Interviewer: What is the target?

Designer: A Paenibacillus protein of the UvdE UV-endonuclease family, possibly just one domain.

Interviewer: Here is its sequence: MTLENDDKTFTAQETLAVCQNLGVPMVLDIHHQWVNNDGEKPWELWSDILKTWQGNLAQADATLDQPLPPKIHVSSPKSPTELRSHADGVEVAPLLAFLREIAPYTPALDVMIEAKSKDTALFDLMKDLSNFSEEGVKILSEASVEVLA

And the starting 72-residue minibinder: QRRRVWFLSRLVFQVPDERVYEEIKYELARSGKRVMLERLPSRFGIRFEVSVDASQRDEVEAMVREIIRRLQ

In silico complex, binder last:
Amino acid sequence: MTLENDDKTFTAQETLAVCQNLGVPMVLDIHHQWVNNDGEKPWELWSDILKTWQGNLAQADATLDQPLPPKIHVSSPKSPTELRSHADGVEVAPLLAFLREIAPYTPALDVMIEAKSKDTALFDLMKDLSNFSEEGVKILSEASVEVLA
Amino acid sequence: QRRRVWFLSRLVFQVPDERVYEEIKYELARSGKRVMLERLPSRFGIRFEVSVDASQRDEVEAMVREIIRRLQ
């Protein structure tokens, strides 16, 4: 069982407090935090969020018997500009800012793509990320990158 | 330490019983693909999520659907 912050009601900070109290992993949704926050930057919460993933092997059903990387979600933006763009993809800017800040102490991360146009969302995101190759982003595969500290 | 980020997609399925679920789990494990399965609350049968490398989503979906078709 995991809990995720949303874009209207529960901020990342509120969700973290519940996860800490219940002892369950928190899934941070970057784009939800961008538009629904308590004035914090998402990376400011990350060390505490990471602690919710440590020592808990109940995050997945029995096909994997090893510790999993922490997981975040990325979704379509829901700000006023999201309505204008009608985006079926994932905006890279909030994700990249987050990844750079956590890179020094986060060796591995899983990112779930929650966008409506799943067929093209990965391609567009990877294309956008490739534009930052001289800024510490290395493309490793069709669905993975390395972010330098 | 490696600073790697993997992008995933999720698929959701519902099957009638443990036999079908276990066959899917076995075939996915045998495939060598990086997948994770999580059972979800369900009133009927077994509902589960598959988290898969986002570049392999369509292939894994087709694989699971073929298993379901074969065993129904």

Where do they meet?

Designer: Along the target's strands and neighbouring helices and loops. Every structure and outcome here is computed, with no measured affinity behind it. Each variant mutates the reference, meaning the best binder so far, and is compared with it.

Interviewer: Does F to L at position 7 improve or spoil binding?

Designer: It is predicted to spoil it badly. F7, on the binder's first strand, nestles among hydrophobic target residues including V111, I113, M126 and L129. Leucine yields no reliable pose, perhaps because it fills too little of that pocket.

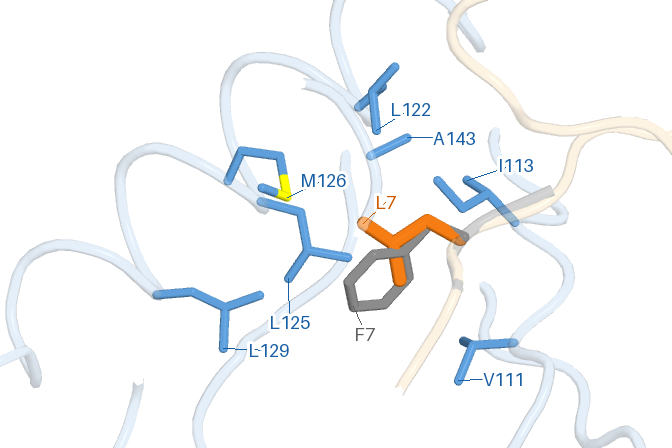
F to L at position 7 near target V111, I113 and M126, with the old side chain gray, the new orange and target residues blue. Here and below, any dashes link polar atoms that lie close in one sampled model; the text follows the consensus of the predictions, so the two can differ.

Interviewer: Would R to K at position 39 be an upgrade?

Designer: More of a wash, by prediction. Neither side chain at this second-strand position holds a lasting target contact.

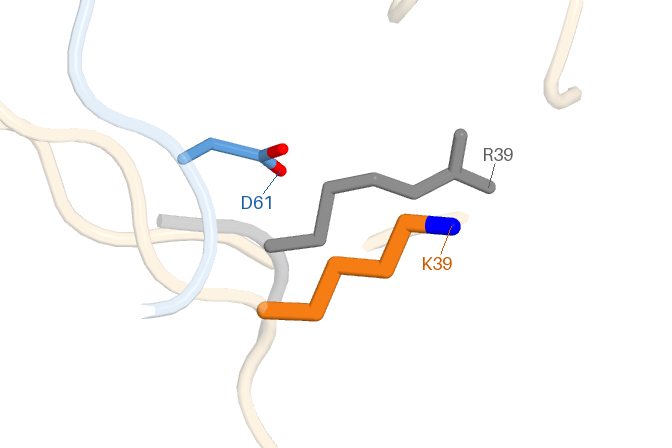
R to K at position 39, with target D61.

Interviewer: Would you keep Y to R at position 21 with V to A at position 35?

Designer: Keep them; predicted binding improves, making this the reference. On the binder's first helix, R21 replaces a hydrogen bond to target D61 with a salt bridge. Loop position 35, which only grazed target L64, now hydrogen-bonds through its backbone to target T63. Either mutation could be responsible.

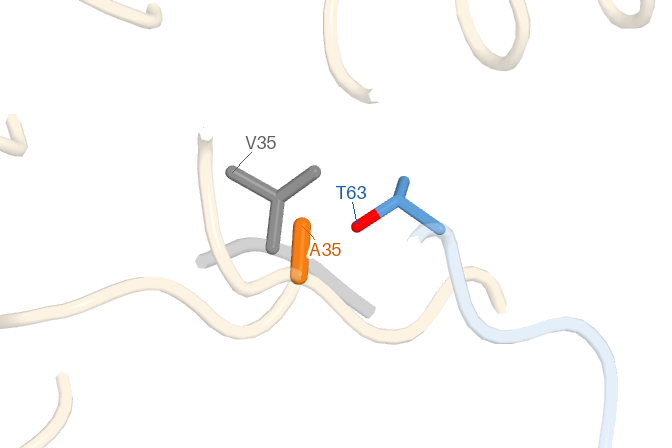
V to A at position 35, with target T63.

Interviewer: How would Q to F at position 1 with F to W at position 7 change the interaction?

Designer: They are expected to weaken it. The binder's first residue still touches target A149 but loses their backbone hydrogen bond. Tryptophan retains the pocket contacts, while binder K25 loses its salt bridge to target D61. I can't separate the mutations' effects.

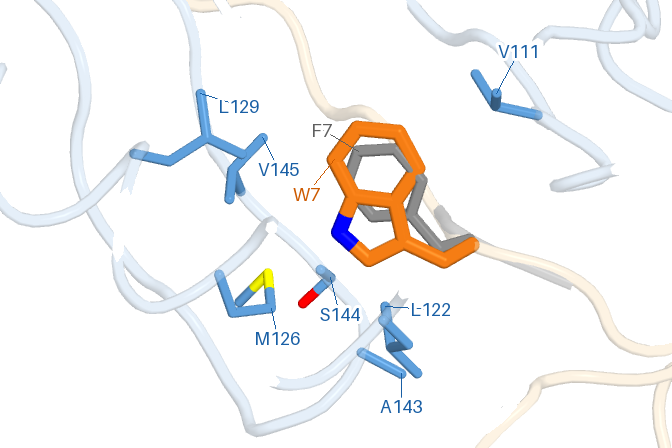
F to W at position 7, with target V111, L122, M126 and L129.

Interviewer: Does R to I at position 10 tend to help or hurt?

Designer: It hurts predicted binding. This first-strand position still rests against target M112, but isoleucine cannot pair with the target's acidic E114, a likely reason for the decline.

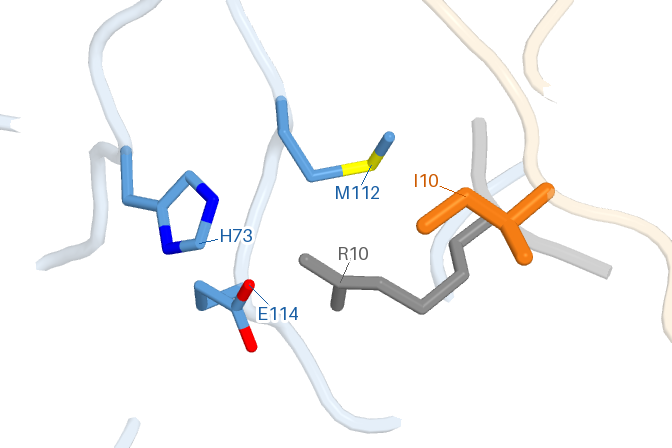
R to I at position 10, with target H73, M112 and E114.

Interviewer: Suppose we swap Q to E at position 14 and K to I at position 33. An upgrade?

Designer: No, computed binding is about level. Position 14, on the first strand, has no stable target contact either way. Loop position 33 bonds to target T63 through its backbone, which isoleucine does too.

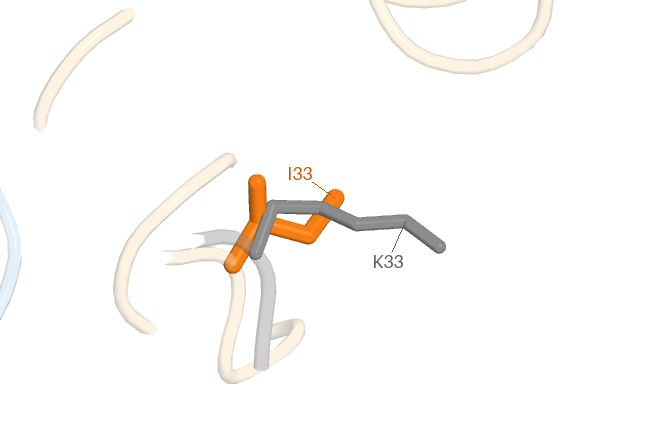
K to I at position 33, with no target residue near enough to draw.

Interviewer: Would you keep or drop R to P at position 39?

Designer: Either way; predicted binding hardly shifts, so the reference stays. Proline often disrupts strands, but here there is no steady target contact to lose.

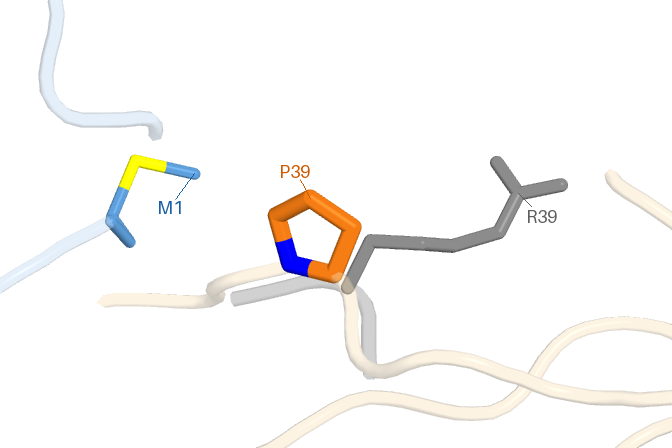
R to P at position 39, with target M1.

Interviewer: How would R to I at position 3 change the interaction?

Designer: It is predicted to strengthen it, and joins the reference. Arginine, on the first strand, hydrogen-bonds to the backbone of target A103 and P104. Isoleucine gives that up and settles against target L99, I102, L109 and V147. A branched hydrocarbon probably suits this greasy patch better than a charge.

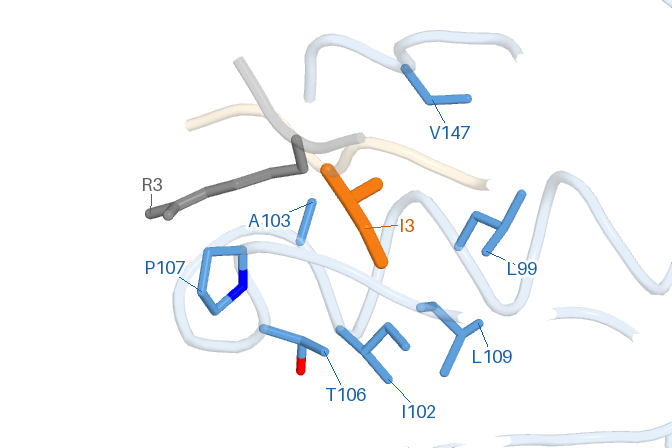
R to I at position 3, with target L99, I102, L109 and V147.

Interviewer: Do S to Y at position 9 and A to K at position 54 improve or spoil binding?

Designer: They spoil modelled binding severely. On the first strand, serine just brushes target M112, whereas tyrosine reaches target K118, D119 and L122. Lysine, on the second helix, keeps alanine's contact with target L122 and forms a salt bridge with target D119. Those gains don't explain the fall, though binder R10 does lose its bridge to target E114.

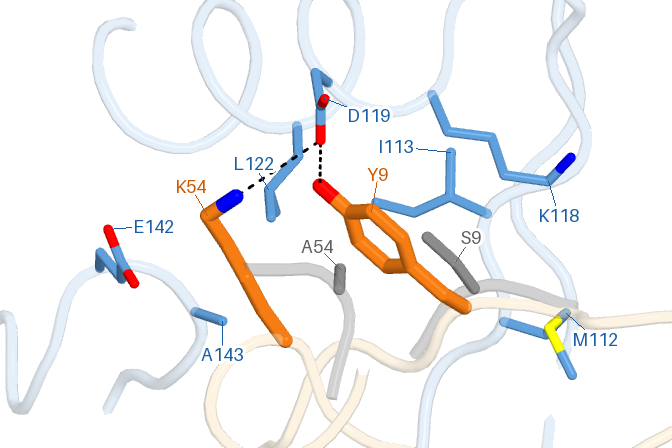
S to Y at position 9 and A to K at position 54, with target K118, D119 and L122.

Interviewer: Would F to L at position 7 with R to L at position 10 be an upgrade?

Designer: No, a large predicted downgrade. Binder L7 no longer reaches target I113, L125, L129 or V145, and binder L10 forfeits the salt bridge to target E114. Both plausibly contribute, given the earlier single mutations.

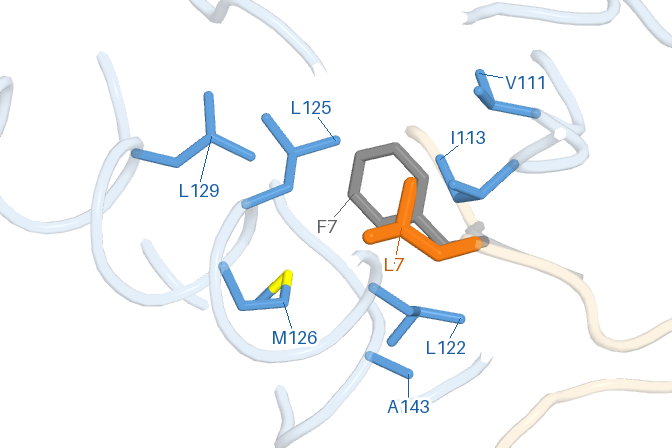
F to L at position 7, with target I113, L125 and L129.

Interviewer: Keep or drop R to Q at position 21 with E to L at position 38?

Designer: Drop them; predicted binding suffers. Glutamine loses the salt bridge to target D61, as does binder K25. Position 38, on the second strand, only skims the target before and after. Lost charge pairing is a plausible cause, though not isolated.

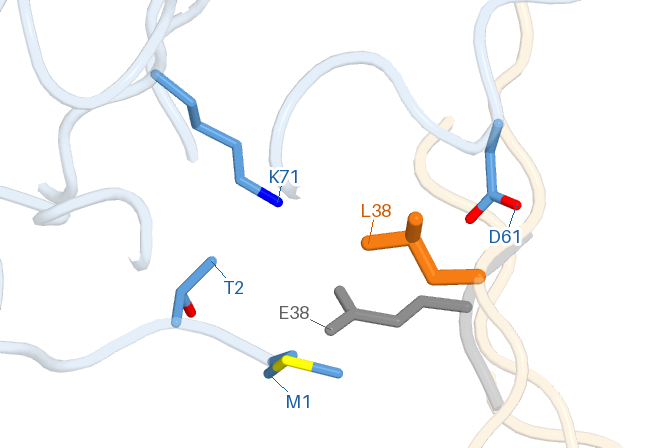
E to L at position 38, with target M1, T2 and D61.

Interviewer: What would F to T at position 7 with L to V at position 8 do to the interaction?

Designer: Weaken it, the predictions say. Small, polar threonine hydrogen-bonds to target A143 but leaves most of the pocket untouched. Valine still lies against target D110 and M112, yet loses the backbone bond to target I113.

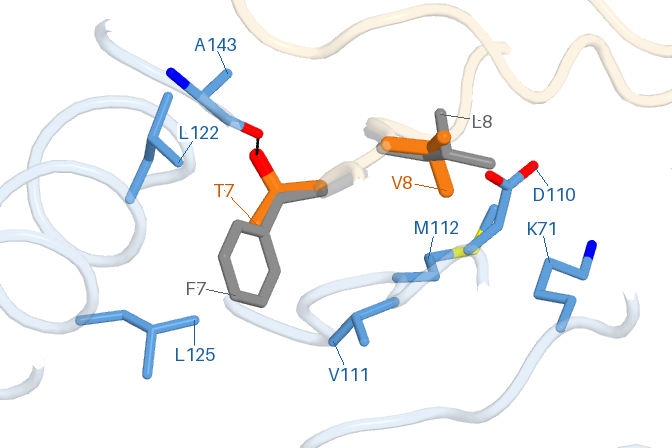
F to T at position 7 and L to V at position 8, with target D110, M112, L122 and A143.

Interviewer: Do L to R at position 8 and A to E at position 29 improve or spoil things?

Designer: They spoil computed binding. Arginine keeps leucine's contacts and adds a salt bridge to target D110, while position 29, on the first helix, stays against target T63. The contacts don't account for this result.

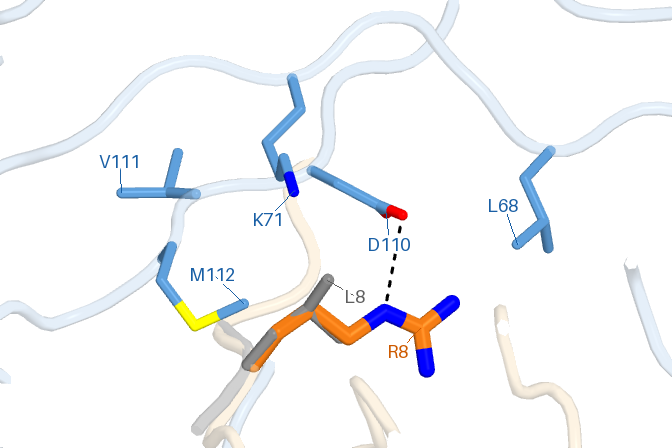
L to R at position 8, with target K71, D110 and M112.

Interviewer: Suppose we swap K to I at position 33 and D to R at position 58. An upgrade?

Designer: Yes, a predicted upgrade, and both enter the reference. Position 33 keeps its backbone bond to target T63. On the second helix, binder D58 sits near the similarly negative target D119. Arginine hardly touches that residue, but neighbouring binder R57 now forms a salt bridge with it. Relieved repulsion may explain the gain, since isoleucine at 33 appears in an earlier neutral pair, but neither mutation is tested alone.

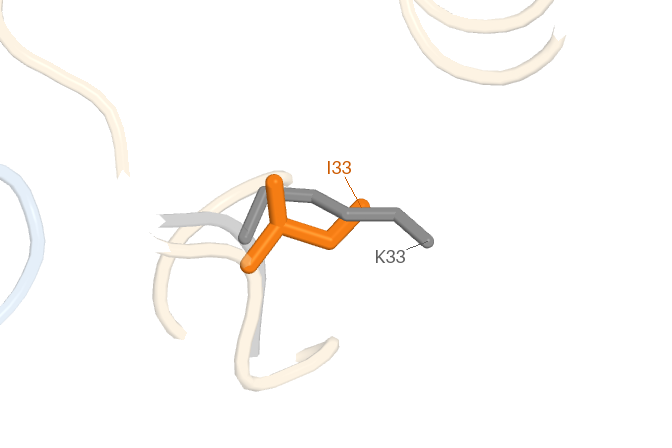
K to I at position 33, with no target residue within drawing range.

Interviewer: Would you keep R to I at position 34 with R to F at position 58?

Designer: Drop them; binding is expected to suffer. Loop position 34 still leans on target L64 but loses its salt bridge to target D110. Position 58 loses only a faint touch on target D119, so I suspect the bridge, without proof.

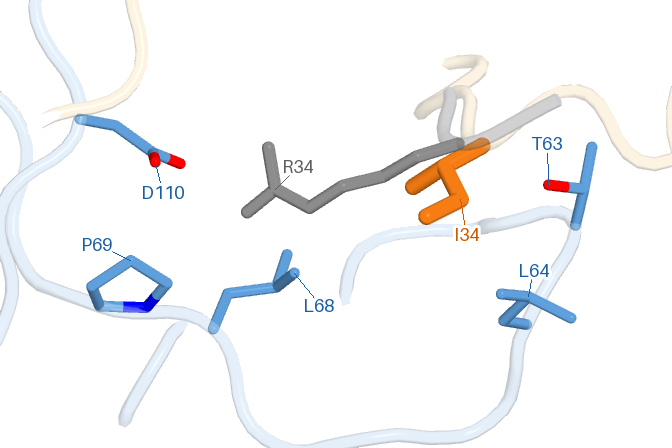
R to I at position 34, with target L64 and D110.

Interviewer: How would V to T at position 12 with M to L at position 36 change the interaction?

Designer: Little, by prediction, so the reference stands. Position 12, on the first strand, remains without steady contact. On the second strand, leucine keeps methionine's contact with target L68 and adds target D61 and A62, while binder K25 loses its salt bridge.

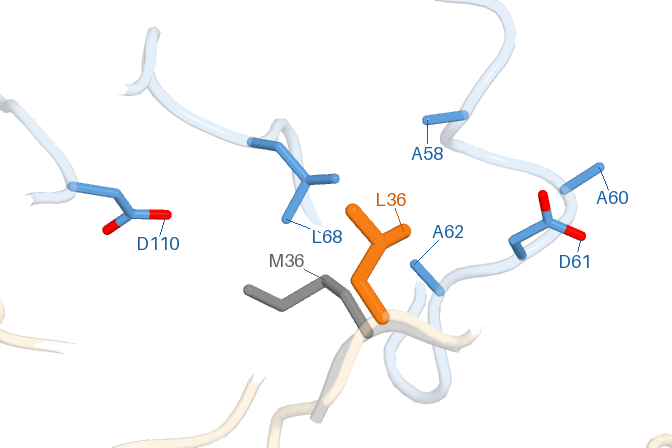
M to L at position 36, with target D61, A62 and L68.

Interviewer: Which design is best overall?

Designer: The one carrying I3, R21, I33, A35 and R58. It is predicted to bind far better than the start, with a confidently modelled interface: QRIRVWFLSRLVFQVPDERVREEIKYELARSGIRAMLERLPSRFGIRFEVSVDASQRREVEAMVREIIRRLQ

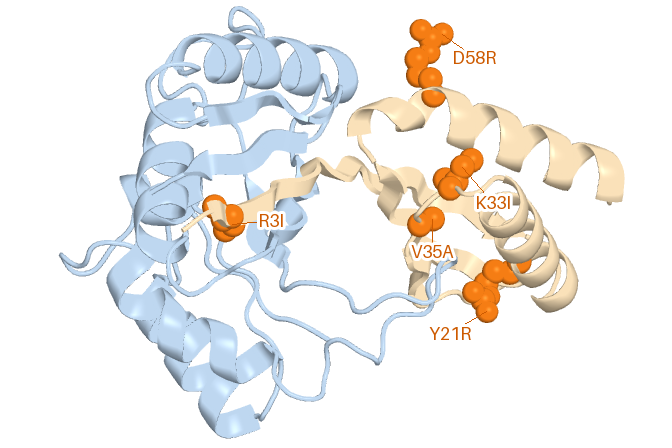
The final complex, with the target pale blue, the binder pale orange and side chains that differ from the start as orange spheres.

Interviewer: So what does this target want from a binder?

Designer: The predictions favor a first strand whose backbone pairs with target strands on both sides, around L109 to I113 and A143 to V147. That binder strand does best with hydrophobic isoleucine at 3, pocket-filling phenylalanine at 7 and leucine at 8.

Around it, they favor positive side chains facing acids: binder R10, R21, R34 and R57 meet target E114, D61, D110 and D119, respectively. Binder positions 33 and 35 hold target T63 through their backbones.

They discourage shrinking position 7 or removing the charge at 10. Less certainly, because those mutations come in pairs, they discourage neutral residues at 21 or 34, an acid at 58, and enlarging 9 and 54 together.